# Shaping a nanobody against a BlaI/MecI/CopY regulator

The target is a BlaI/MecI/CopY family transcriptional regulator from Bacteroidales, or possibly one domain of it. The binding site spans helices, strands and the loops around them, and the binder is a 124-residue nanobody (VHH).

Target sequence: MEKLTVQEEDAMVLIWQHAPCVVRDVLAFYPEPRPPYTTLASVFKNLERKGYIEARKVGIVYEYTPLLSMREYKSAFLEDWVQTYCEGSYKQLLAFLVNDQRLSRKELKETYKMMEKDGKKS

Starting nanobody: DVQLVESGGGLVQPGGSLRLSCAYSGSVSFIDVVDWYRQAPGKERELVAGIVRSAITGADSTNYADSVKGRFTISRDSAKNTVYLQMNSLKPEDTAVYYCNAVLERPERDLEYWGQGTQVTVSS

Predicted structure:
């Protein structure tokens, strides 16, 4: 997947929250000061070009929906990050989180237990 | 086609008030996206306030630049095809040409319209 700019990522977050949506309605959810309409419209065009959203014509405007879920986006982002900074090793990422005290031993144990229950391959 | 006519500018003392009007007419009866911009001498044009009608609810949503929040109020009178910018507690820094901007959404390309501008001068 082609990477998103900060502006594109900000828009995608709102699109995931509010889809199906039109540009002017998404504009209203930006914190003040919000971008000009034409700026956001250009961001939507880029997101469509990059394959993140699709348009459907409704009257004289386009209605947009995501082609990629937020979960799918997070997974792709994490895979790229792990490849780049952890030599492709999720073990290295997990060790970093525990050693940097971002994940407690209790939390790790609880997470591991959940994965054992839910980790069966389909 | 669409025409935008701004009015209500003028000279005012610091702390004073002005109400700008943007009347629109032409081949449309309503414009969902209307913004006020301003441009001070030697500066870039900046967004001051915007009003956008939701496609879902039909309600207006408003937005303000930090520099005018709490002092300026944008509003709409649909019966008169007019958007207002009420400017209170005016400061010398508010001196600029104020422009009305409207966007008509189109599937292929949005159409953007600008008025000629109205001068606001805040000076003692």
């Amino acid at each position: 997947m082609e990477k998103l700019t900060v502006q594109e990522e900000d828009a995608m977050v709102l699109i995931w929250q509010h889809a199906p949506c039109v540009v002017r309605d998404v504009l209203a959810f930006y914190p003040e000061p919000r971008p000009p309409y034409t700026t956001l419209a250009s961001v939507f065009k880029n997101l469509e070009r990059k394959g993140y959203i699709e348009a459907r014509k409704v009257g004289i405007v386009y209605e947009y929906t995501p082609l990629l879920s937020m979960r799918e986006y997070k997974s792709a982002f994490l895979e790229d990050w792990v490849q780049t900074y952890c030599e492709g090793s999720y073990k290295q990422l997990l060790a970093f989180l525990v050693n940097d005290q971002r994940l407690s031993r209790k939390e790790l144990k609880e997470t591991y237990k959940m994965m054992e229950k839910d980790g069966k391959k389909s | 086609d669409v025409q935008l006519v701004e009015s209500g500018g003028g000279l005012v003392q610091p702390g004073g008030s002005l109400r700008l009007s943007c009347a629109y007419s032409g081949s449309v009866s309503f414009i969902d996206v209307v913004d006020w911009y301003r441009q001070a001498p030697g500066k870039e044009r900046e967004l001051v306030a915007g009003i956008v009608r939701s496609a879902i609810t039909g309600a207006d949503s408003t937005n303000y630049a930090d520099s005018v929040k709490g002092r300026f109020t944008i509003s709409r009178d649909s019966a008169k095809n007019t958007v207002y910018l009420q400017m209170n507690s005016l400061k010398p820094e508010d001196t600029a040409v104020y422009y009305c901007n409207a966007v008509l959404e189109r599937p292929e390309r949005d159409l953007e319209y600008w008025g000629q501008g109205t001068q606001v001068t805040v000076s003692s």

Numbering runs sequentially along each chain, without an antibody scheme. All the structures and binding effects here are predictions, and none is measured.

On the target, helices present Arg24, Asp25, Leu27, Ala28 and Tyr37, strands present Lys57 and Val61 to Glu63, and loops add Pro20 to Val22, Glu32, Arg34 and Ile60. Each variant changes one nanobody residue and is compared with the baseline, the best design so far.

## 1. p.Ala55Lys

Ala55, in CDR2, hydrogen-bonds through its backbone to target Asp25. May I ask whether p.Ala55Lys is bad news for predicted binding?

Result: Yes, it's bad news, and Ala55 stays. The variant has no reliable pose, so its contacts are unknown. Lysine might seem a natural partner for an aspartate, but the original bond uses the backbone, and a long side chain may not fit here.

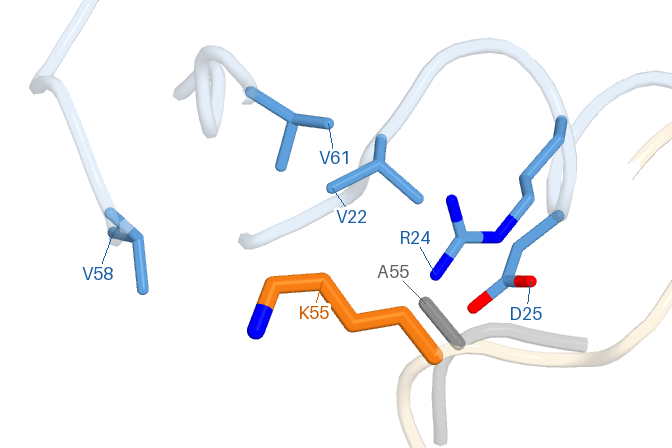
p.Ala55Lys with target Val22, Arg24, Asp25, Val58 and Val61; close-ups show the old side chain in gray, the new one in orange and target residues in blue. In every panel, a dashed line is a polar contact in that particular model; the description keeps to bonds found in a majority of the models.

## 2. p.Val103Tyr

Val103, in CDR3, rests against target Tyr37. Judge the p.Val103Tyr variant: does predicted binding drop?

Result: Yes, it drops, and the baseline stands. The nanobody cannot be placed with confidence. Aromatic rings often stack well, but a space that suits valine may be too tight for tyrosine.

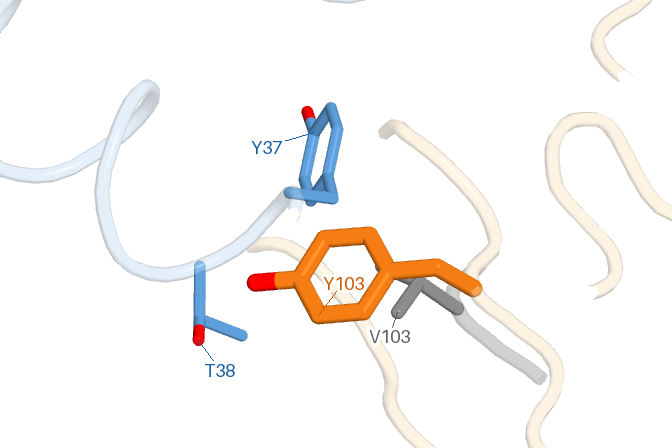
p.Val103Tyr with target Tyr37 and Thr38.

## 3. p.Ile56Tyr

Ile56, in CDR2, lies against target Asp25 and hydrogen-bonds to it through the backbone. Answer with up, down or flat: how does p.Ile56Tyr affect predicted binding?

Result: Up, and this variant becomes the baseline. Tyr56 packs against target Cys21, Val22 and Asp25, and hydrogen-bonds to Glu63 and the backbone of Pro20. The backbone bond to Asp25 is gone, but a broad ring with a polar tip probably more than repays it, tying together target residues that isoleucine does not reach.

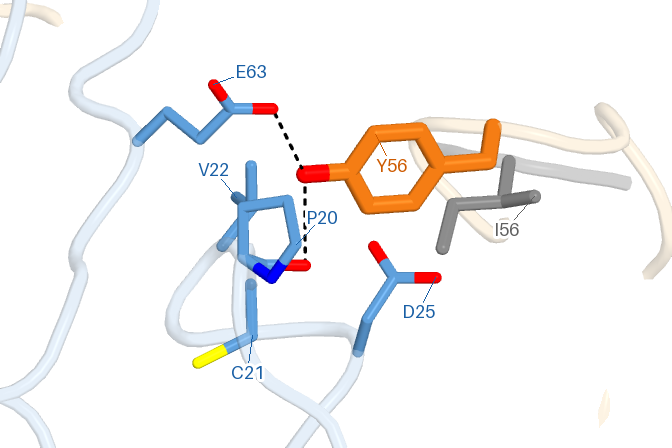
p.Ile56Tyr with target Pro20, Cys21, Val22, Asp25 and Glu63.

## 4. p.Tyr56Arg

Tyr56 touches target Pro20, Cys21, Val22, Asp25 and Glu63, the last two acidic. Is p.Tyr56Arg bad news for predicted binding?

Result: Yes, it's bad news, so tyrosine remains. Arg56 makes only a backbone hydrogen bond to Asp25, with no salt bridge to either acid. Opposite charge apparently cannot substitute for the ring's fit.

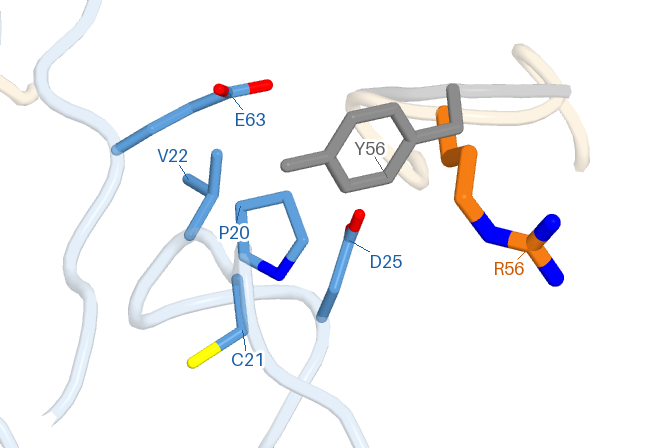
p.Tyr56Arg with target Pro20, Cys21, Val22, Asp25 and Glu63.

## 5. p.Tyr56Ser

Tyr56 combines packing with hydrogen bonds to target Pro20 and Glu63. Judge p.Tyr56Ser, which offers a hydroxyl on a short side chain: does predicted binding drop?

Result: Yes, it drops, and Tyr56 is kept. Ser56 bonds to target Asp25 through both backbone and side chain, but loses the rest of tyrosine's contacts. The hydroxyl seems most useful on a ring that covers surface and carries it farther out.

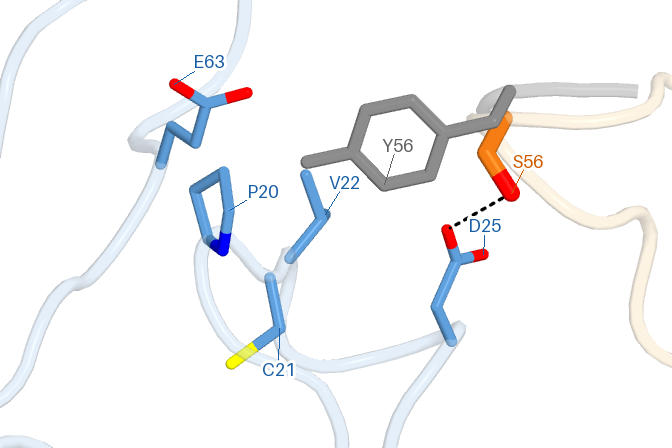
p.Tyr56Ser with target Pro20, Cys21, Val22, Asp25 and Glu63.

## 6. p.Gly50Ile

Gly50, in CDR2, only grazes target Arg34. Up, down or flat: what does p.Gly50Ile do to predicted binding?

Result: Down, by a large margin, and glycine stays. No trustworthy pose emerges, so the cause is uncertain. A branched side chain may crowd Arg34 or disturb the nanobody's own packing. Light contact need not mean spare room.

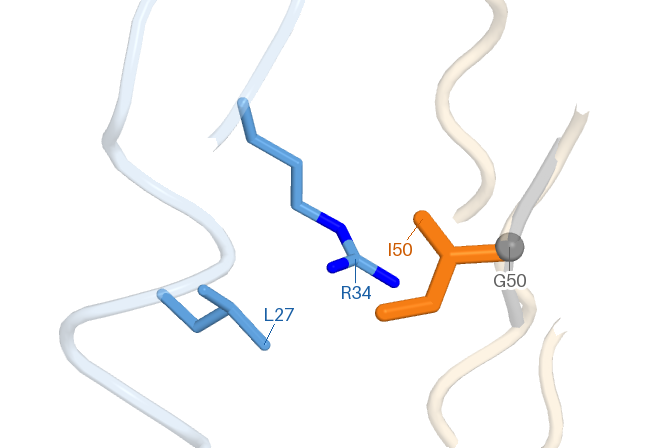
p.Gly50Ile laid onto the baseline's pose, with target Leu27 and Arg34.

## 7. p.Asp110Glu

Asp110, in CDR3, leans on target Tyr37 and hydrogen-bonds to it. May I ask whether p.Asp110Glu is bad news for modelled binding?

Result: No, neither good nor bad, and the baseline is unchanged. Glu110 still touches Tyr37, but trades the hydrogen bond for a salt bridge with target Lys45. The two may cancel, or neither may matter much, since water competes for exposed polar groups.

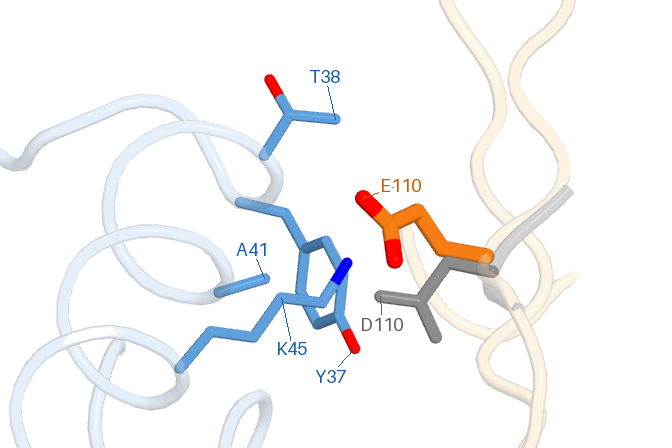
p.Asp110Glu with target Tyr37, Thr38, Ala41 and Lys45.

## 8. p.Val52Ile

Val52, in CDR2, sits against target Arg24. Judge the p.Val52Ile variant: does predicted binding drop?

Result: No, it climbs, and Ile52 joins Tyr56 in the baseline. Isoleucine keeps the Arg24 contact and also reaches target Leu27, Ala28 and Arg34. Its extra carbon likely fills a gap lined by nonpolar residues and the hydrocarbon stems of the arginines, while preserving valine's branching.

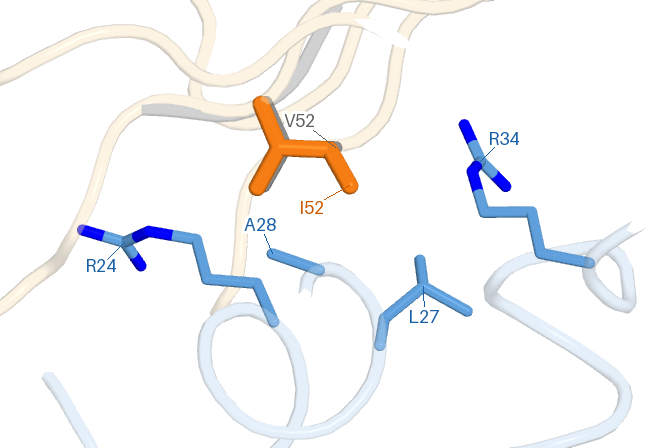
p.Val52Ile with target Arg24, Leu27, Ala28 and Arg34.

## 9. p.Pro107Ala

Pro107, in CDR3, nestles against target Lys57, Ile60, Val61 and Tyr62. Up, down or flat: how does p.Pro107Ala affect predicted binding?

Result: Up, and Ala107 is carried forward. It still packs against Lys57, Val61 and Tyr62, and now forms a backbone-to-backbone hydrogen bond with Ile60. Nearby, nanobody Glu105 gains contact with target Val22 and Val61 and a hydrogen bond to the Val23 backbone, while nanobody Ala55 loses touch with Val22. Unlike proline, alanine has a backbone NH to donate and no constraining ring, which may let CDR3 settle more closely.

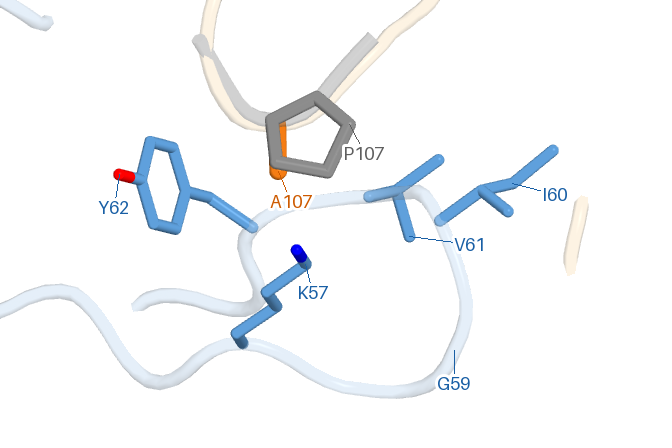
p.Pro107Ala with target Lys57, Gly59, Ile60, Val61 and Tyr62.

## 10. p.Asp35Tyr

Asp35, in CDR1, forms a salt bridge with target Arg34. Is p.Asp35Tyr bad news for predicted binding?

Result: Yes, it's very bad news, and Asp35 is retained. Tyr35 packs against target Tyr37 and hydrogen-bonds to its backbone. Elsewhere on the nanobody, Val33 gains contact with Tyr37 and Ser61 bonds to Arg34. However, the salt bridge disappears, Leu47 and Ile52 lose Arg34, and Ile52 also loses Ala28. The aspartate probably holds the arginine where its neighbours can pack around it, though tyrosine's bulk may also be to blame.

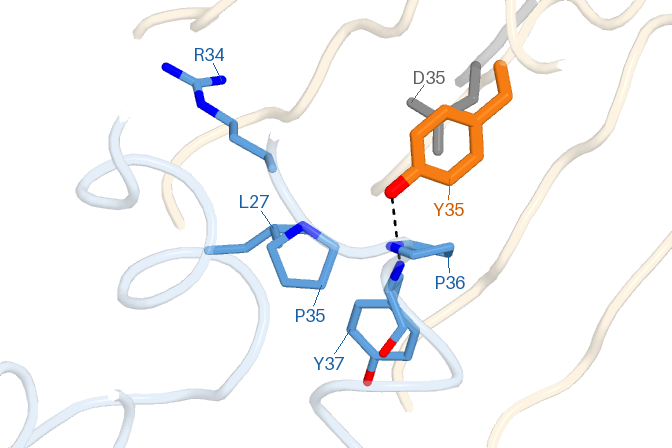
p.Asp35Tyr with target Leu27, Arg34, Pro35, Pro36 and Tyr37.

## 11. p.Ser54Arg

Ser54, in CDR2, hydrogen-bonds to target Asp25. Judge the p.Ser54Arg variant: does predicted binding drop?

Result: No, it holds steady, and serine stays. Arg54 lies against target Ala28 and makes no salt bridge with Asp25. Nanobody Tyr56 also loses its Pro20 bond and its packing on Asp25. The contacts do not readily explain why these losses cost so little.

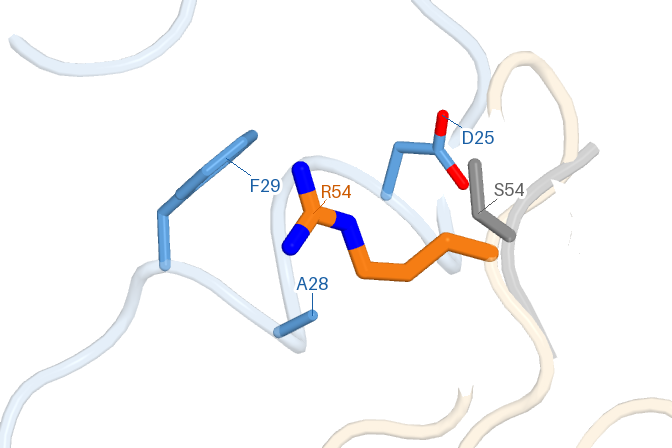
p.Ser54Arg with target Asp25, Ala28 and Phe29.

## 12. p.Asp110Met

Asp110 still touches and hydrogen-bonds to target Tyr37. Up, down or flat: what does the uncharged replacement p.Asp110Met do to predicted binding?

Result: Flat, so the baseline stands. Met110 packs against target Tyr37 and Thr38 without the hydrogen bond. Nanobody Ala55 regains contact with target Val22, while Glu105 loses its bond to the Val23 backbone. Negative charge appears dispensable at position 110.

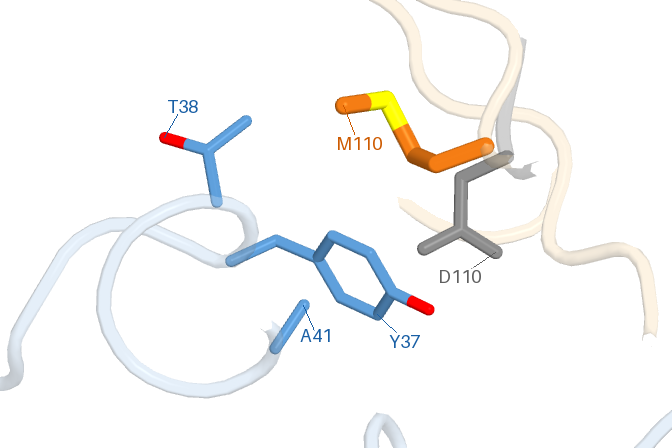
p.Asp110Met with target Tyr37, Thr38 and Ala41.

## 13. p.Asp110Ser

Consider again Asp110, with its packing and hydrogen bond to target Tyr37. May I ask whether shortening it with p.Asp110Ser is bad news for predicted binding?

Result: No, neither good nor bad, and aspartate stays. Ser110 preserves both interactions. All four side chains tried here touch Tyr37 and fare alike, suggesting that this position is tolerant of both size and charge.

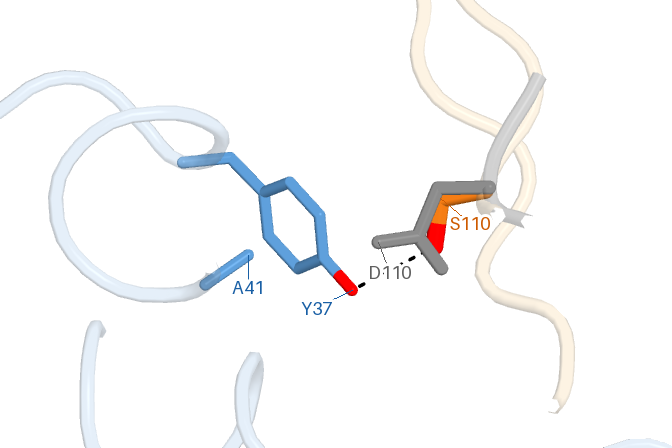
p.Asp110Ser with target Tyr37 and Ala41.

## 14. p.Val103Ile

Back in the earlier part of CDR3, Val103 rests against target Tyr37. Judge the p.Val103Ile variant: does predicted binding drop?

Result: No, it holds steady, and valine is kept. Ile103 touches Tyr37 too, while nanobody Glu105 loses its bond to the target's Val23 backbone. The position seems to have room for one more carbon, though not for a tyrosine ring. Unlike at position 52, the added carbon finds no new partner.

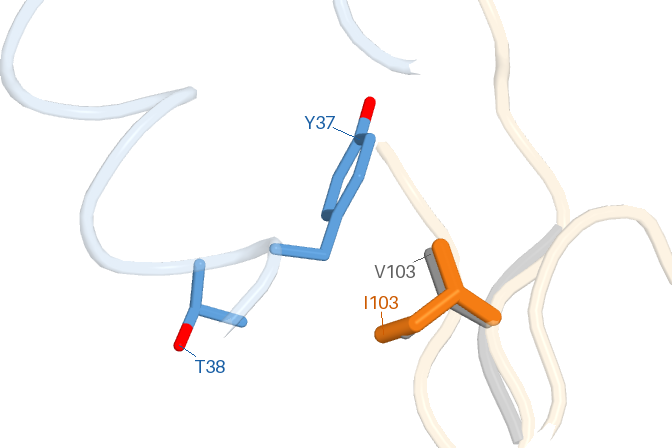
p.Val103Ile with target Tyr37 and Thr38.

## 15. p.Glu112Asp

Glu112, in CDR3, just brushes target Thr38. Up, down or flat: how does p.Glu112Asp affect predicted binding?

Result: Flat, leaving the baseline as it is. Asp112 is equally marginal in its contact with Thr38. Shortening a peripheral side chain while keeping its charge probably changes little that the target feels.

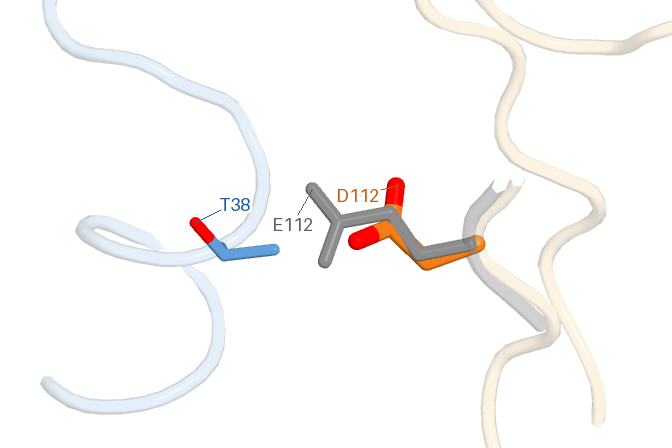
p.Glu112Asp with target Thr38.

## The best design

The best design carries p.Val52Ile+p.Ile56Tyr+p.Pro107Ala. It is predicted to bind far better than the starting nanobody, and its interface is modelled with confidence.

Final nanobody: DVQLVESGGGLVQPGGSLRLSCAYSGSVSFIDVVDWYRQAPGKERELVAGIIRSAYTGADSTNYADSVKGRFTISRDSAKNTVYLQMNSLKPEDTAVYYCNAVLERAERDLEYWGQGTQVTVSS

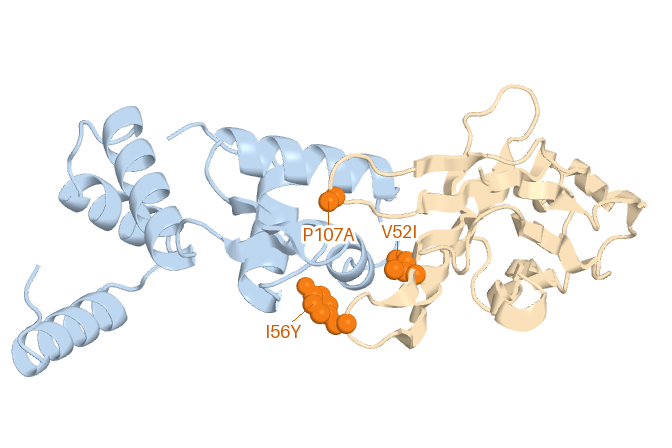
The whole final complex, with the target in pale blue, the nanobody in pale orange and the side chains that differ from the start as orange spheres.

## What this target wants from a binder

The predictions favor a close fit at three nanobody positions. At 56, they favor tyrosine, whose ring covers target Cys21 and Val22 and whose polar tip can reach Pro20 and Glu63. At 52, they favor isoleucine, tucked among target Arg24, Leu27, Ala28 and Arg34. At 107, they favor alanine, small and free to pair its backbone with target Ile60.

Acidic side chains meet the target's arginines in the model. Nanobody Asp35 pairs with Arg34 and appears worth keeping, while Asp32 and Glu105 pair with Arg24. Framework Lys69 answers target Glu32. These last three nanobody residues are never varied, so their importance is inferred from contacts alone.

The predictions also favor keeping glycine at 50, alanine at 55 and valine or isoleucine at 103. They argue against the bulkier replacements tried at those positions, against tyrosine at 35, and against arginine or serine at 56. Positions 54, 110 and 112 accept the replacements tried without predicted gain. Nearby acids alone are a poor reason to add positive charge, since none of the lysine or arginine replacements in CDR2 improves predicted binding.